Designing a minibinder against the ribonuclease P protein component

The binder covers a surface of the ribonuclease P protein component from Planctomycetota where a helix and several strands offer hydrophobic side chains, bordered by lysines and arginines. All structures and binding outcomes here are computed, and none is measured.

Target sequence: MSDFSFDRSRRLLKKIEFDRVFARRRSAGDGMLILYACENNLPHSRIGLVVSRKAGNAVIRNRWKRCLREAFRLAQQQLPLGLDLVALPRAGATPTMPRVQQSLRSLSDRLARQLS

Starting binder, 64 residues: DEEDDDDDDEDKREQEILKMLYQNLIAQLREDGPNSELIERAKKEVEKDGSADGFIDVLFEYVQ

The binder meets this surface mainly through helices 1 and 3. Each round mutates the parent, meaning the best design so far, and mutations always refer to the binder.

1. What do L18K in helix 1 and I56N in helix 3 do? They are predicted to be tolerated, and the parent stays. Lys18 still touches target Val50 and hydrogen-bonds to the Val51 backbone, a bond binder Glu14 loses. Asn56 trades packing against target Ser52 and Leu88 for a hydrogen bond to Ser52, so polar contacts may offset lost packing.

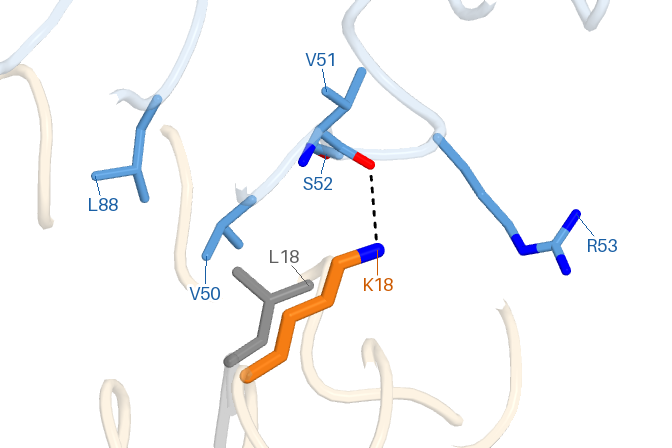
L18K near target Val50, Val51 and Ser52, with the old side chain gray, the new one orange and target residues blue. These views use one predicted model apiece and draw its polar contacts as dashes; the text follows the consensus of the predictions, so the two can differ.

2. How do E16Q, L18F and D53N fare? The modelled interaction is essentially unchanged, and none is kept. The larger Phe18 adds target Val51 and Leu88 to its neighbours. Perhaps cancelling this, Gln16 loses the salt bridge to target Lys15, and Asn53 in helix 3 loses a hydrogen bond to the target's Arg53 backbone.

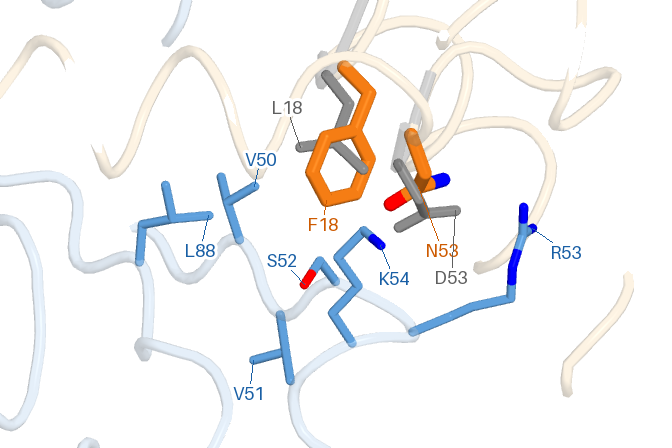
L18F and D53N beside target Val50 through Lys54 and Leu88.

3. What follows from E31D in helix 1 with L59K in helix 3? The variant is far inferior by the score and is dropped. In the parent, Glu31 pairs with target Arg25 and Leu59 rests on target Ile34. The variant cannot be placed reliably, so a penalty for charge beside that hydrophobic residue is only an inference.

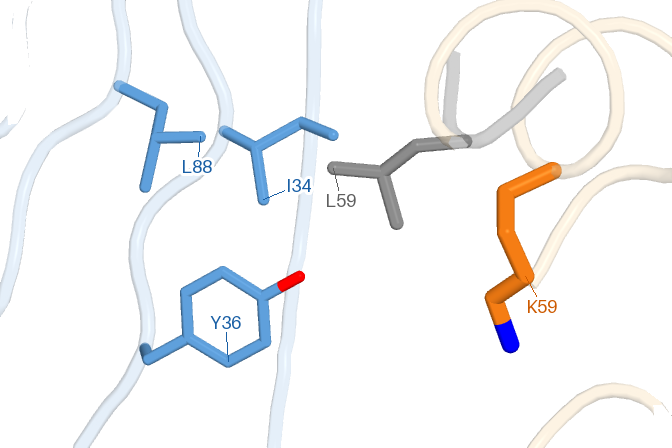
L59K laid onto the parent's pose, near target Ile34, Tyr36 and Leu88.

4. Do Q15A, M20R and N24D, all in helix 1, matter? They are predicted to be tolerated, without replacing the parent. Position 15 has little contact to lose. Arg20 stays against target Asp19 but brings positive charge near target Lys15, whose salt bridge to binder Glu16 disappears, and Asp24 only grazes target Phe22. These losses appear to cost little.

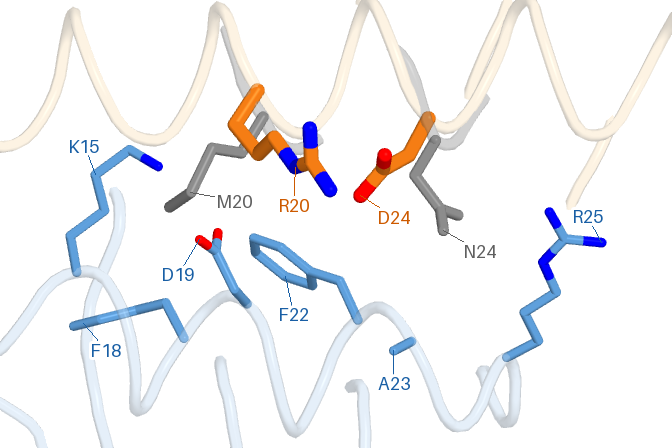
M20R and N24D facing target Lys15, Asp19 and Phe22.

5. What about L59Y with V63Q, in the binder's tail? The modelled interaction gets weaker, and the parent stands. Both original side chains lie against target Ile34, whereas Tyr59 merely brushes target Ser27 and Tyr36, and Gln63 only Ser27. These strands seem to prefer aliphatic partners.

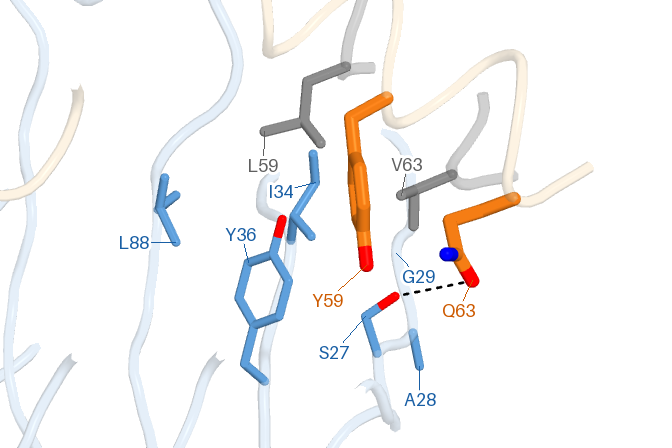
L59Y and V63Q over target Ser27, Ile34 and Tyr36.

6. How does the smaller pair D53S and L59V compare? It is inferior by the score and is set aside. Ser53 touches target Lys54 in place of Ser52 and Arg53, giving up the backbone hydrogen bond. Val59 still reaches target Ile34, but packing thins elsewhere. Either mutation could be responsible.

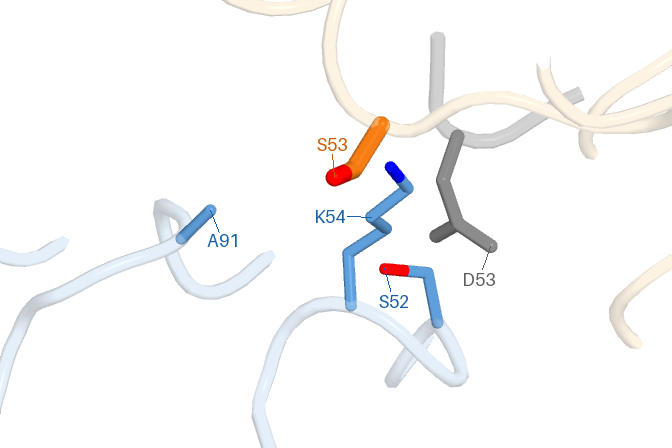
D53S near target Ser52, Lys54 and Ala91, with the parent laid onto the new pose.

7. What happens with E16A and Q23K in helix 1? The result is level by the score, so the parent remains. Ala16 touches target Lys15 without the salt bridge, and position 23 has no lasting contact before or after. That bridge looks dispensable.

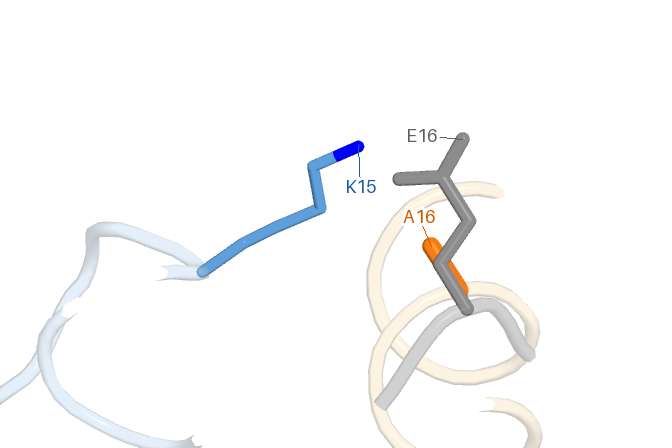
E16A next to target Lys15.

8. Where do E10Y, G54Y and L59N lead? The set is predicted to be damaging and is discarded. In helix 1, Tyr10 hydrogen-bonds to target Lys65, which loses its salt bridges to binder Glu10 and Glu14. Tyr54 leans on target Lys54, while Asn59 touches target Ile34 and hydrogen-bonds to Tyr36. The new contacts may not repay the lost charge pairing and leucine surface.

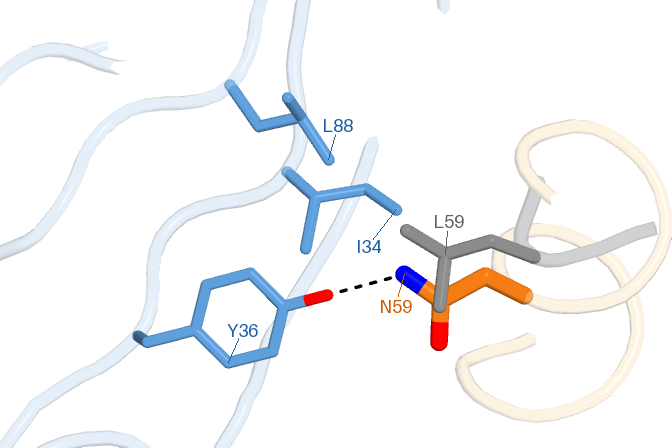
L59N among target Ile34, Tyr36 and Leu88.

9. What is the effect of E16K with I56V? The modelled interaction holds steady, and neither is adopted. Lys16 leaves target Lys15, as like charges might, and Val56 moves from target Ser52 and Leu88 to Lys54. Both positions seem adaptable.

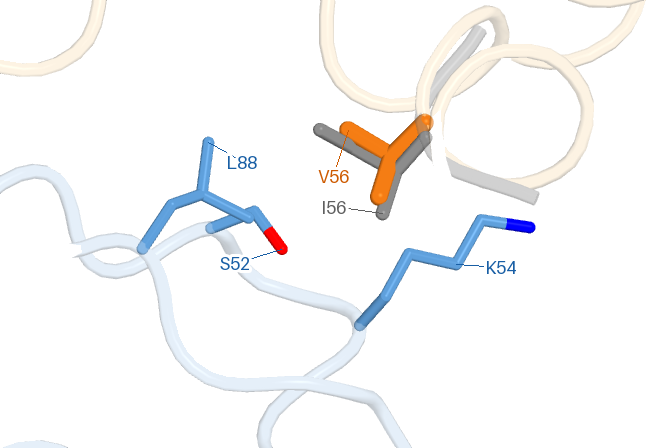
I56V with target Ser52, Lys54 and Leu88.

10. What if E10L, E14F and D53F make these acidic positions hydrophobic? This is predicted to be severely damaging, and the parent is retained. The old side chains bond with target Lys65 and the backbones of Val51 and Arg53, which the new ones cannot do. Losing all that together may be too much, but no dependable pose emerges to confirm it.

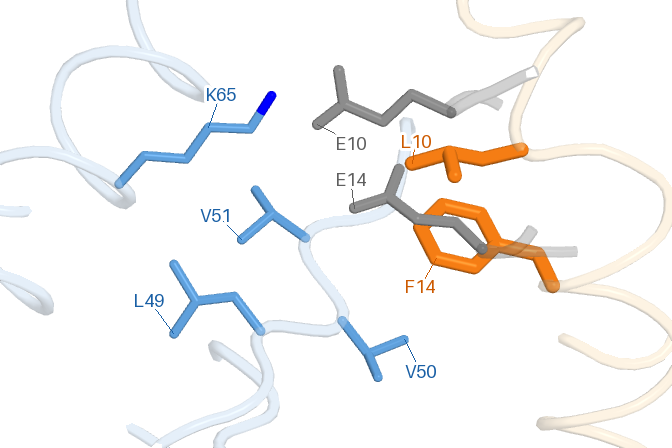
E14F and E10L near target Leu49, Val50, Val51 and Lys65.

11. How do D6E and R13F, early in helix 1, perform? They are predicted to be tolerated but are not kept. Position 6 has no stable contact either way. Phe13 exchanges arginine's hydrogen bond to the target's Leu13 backbone for packing against Leu13, Lys14, Lys15 and Phe18, apparently an even trade.

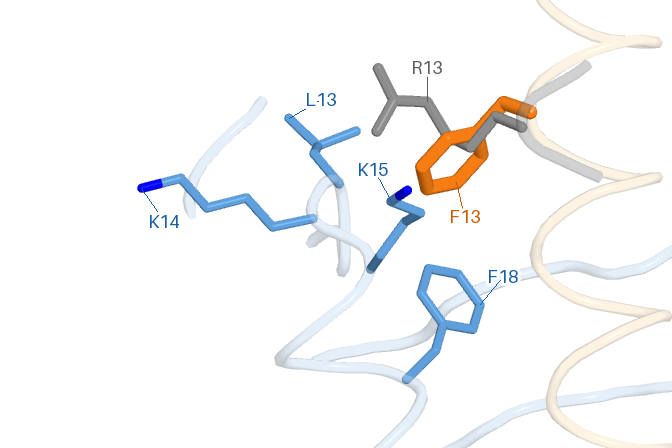
R13F beside target Leu13, Lys14, Lys15 and Phe18.

12. And R13F paired with V63I? The modelled interaction gets stronger, making this the new parent. Phe13 packs as in round 11, and Ile63 keeps valine's target partners, Ser27, Ala28 and Ile34. The comparison suggests that the larger isoleucine covers these strands better, alone or in concert with Phe13.

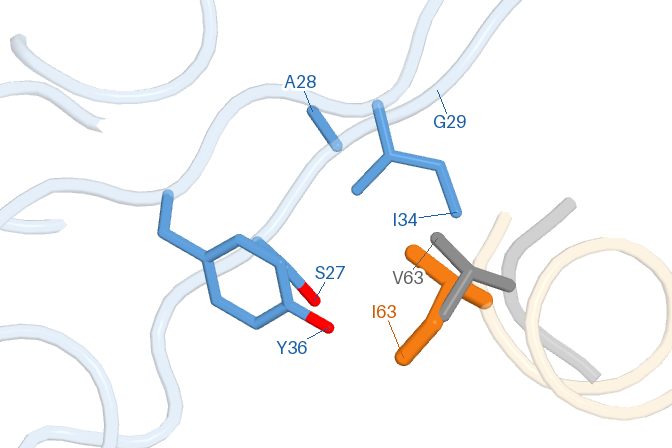
V63I against target Ser27, Ala28 and Ile34.

13. What do E10V and D53W bring? The variant is inferior by the score and goes no further. Val10 loses the salt bridge to target Lys65, and Trp53 trades the target's Arg53 backbone bond for packing around Ser52, Lys54 and Ala91. The binder shifts, perhaps to accommodate the ring, and its Leu59 leaves target Ile34.

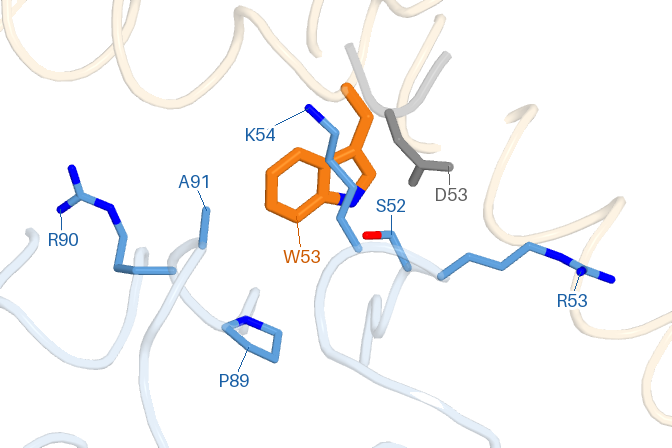
D53W among target Ser52, Arg53, Lys54 and Ala91.

14. How does helix 1 take E14M and N24H? The pair is predicted to be advantageous, and both carry forward. Met14 gives up bonds to target Val51 and Lys65 to lie against hydrophobic Val50. His24 loses a hydrogen bond to the target's Phe22 backbone but keeps that packing, adds Ala23 and hydrogen-bonds to Asp19. Either exchange could supply the gain.

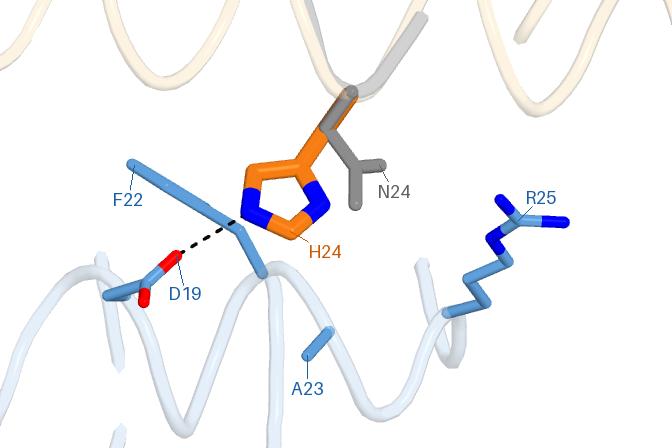
N24H facing target Asp19, Phe22 and Ala23.

15. What comes of D5E, E31D and F60D? The variant is superior by the score and becomes the parent. Position 5 makes no persistent contact, and Asp31 preserves the salt bridge to target Arg25. In helix 3, Phe60's packing against target Ile34, Pro89 and Arg90 gives way to Asp60's salt bridge and backbone hydrogen bond with Arg90. This is the likeliest cause, though it is not isolated.

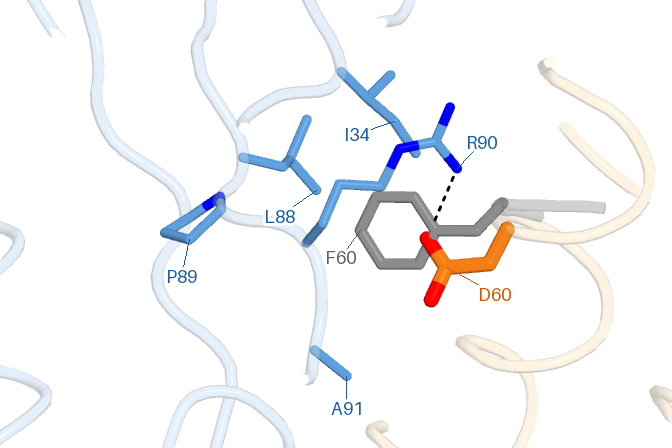
F60D near target Ile34, Pro89 and Arg90.

16. Does D1Q with M20I change anything? The modelled interaction stays about the same, as does the choice of parent. Position 1 does not engage the target. Ile20 retains methionine's contacts with target Lys15, Asp19 and Phe22, and losing Phe18 seems to matter little.

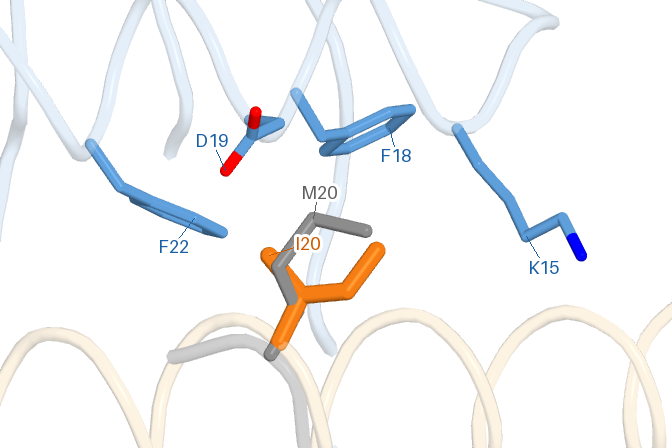
M20I beside target Lys15, Phe18, Asp19 and Phe22.

17. How do D31G, L59I and I63V turn out? The modelled interaction gets much weaker, and all are rejected. Gly31 loses the salt bridge to target Arg25 and may loosen helix 1. Ile59 and Val63 still touch target Ile34, but binder positions 60 and 63 lose their backbone hydrogen bonds to target Arg90. The cost may be shared.

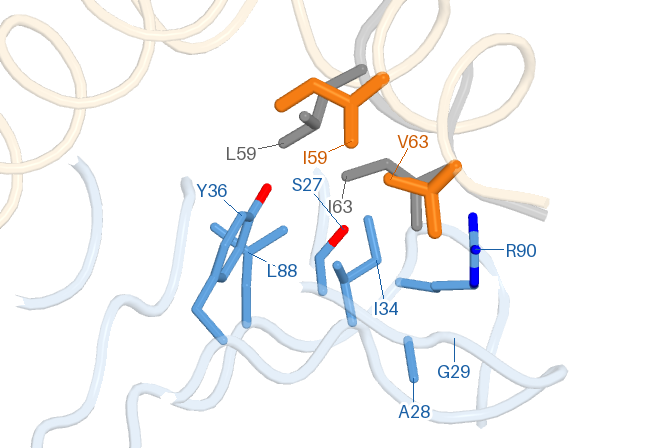
I63V and L59I with target Ser27, Ala28, Ile34 and Arg90.

The best design is the one from round 15, far superior to the start by the score. It carries D5E, R13F, E14M, N24H, E31D, F60D and V63I.

Final sequence: DEEDEDDDDEDKFMQEILKMLYQHLIAQLRDDGPNSELIERAKKEVEKDGSADGFIDVLDEYIQ

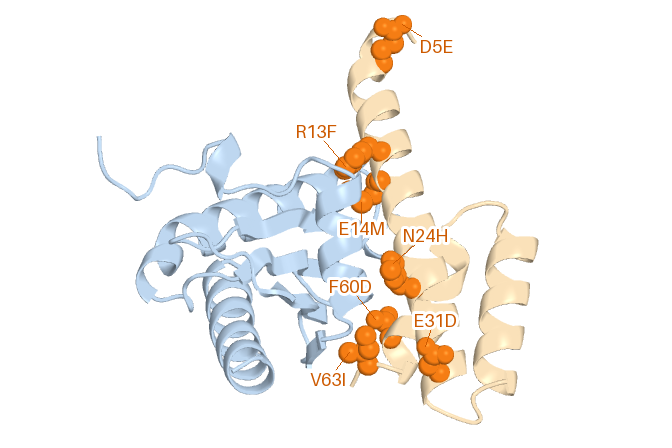
The final complex, with the target pale blue, the binder pale orange and side chains that differ from the start as orange spheres.

The predictions favor a hydrophobic face on binder helix 1, where Phe13, Met14, Ile17, Leu18, Met20 and Leu21 cover target Phe18, Phe22, Tyr36 and Val50. Beside it, binder His24 combines packing with a hydrogen bond. Over target Ile34, they favor aliphatic side chains, specifically binder Leu59 and Ile63. At the rim they favor acids, with binder Glu10, Asp31, Asp53, Asp57 and Asp60 meeting target Lys65, Arg25, Arg53, Lys54 and Arg90, respectively. Binder positions 16, 18, 20 and 56 allow some variety.

The changes to avoid in the binder are replacing Leu59 or Glu10, placing an aromatic ring or serine at 53, making 63 polar, and putting glycine at 31. Each appears only alongside other mutations, so these cautions are inferences.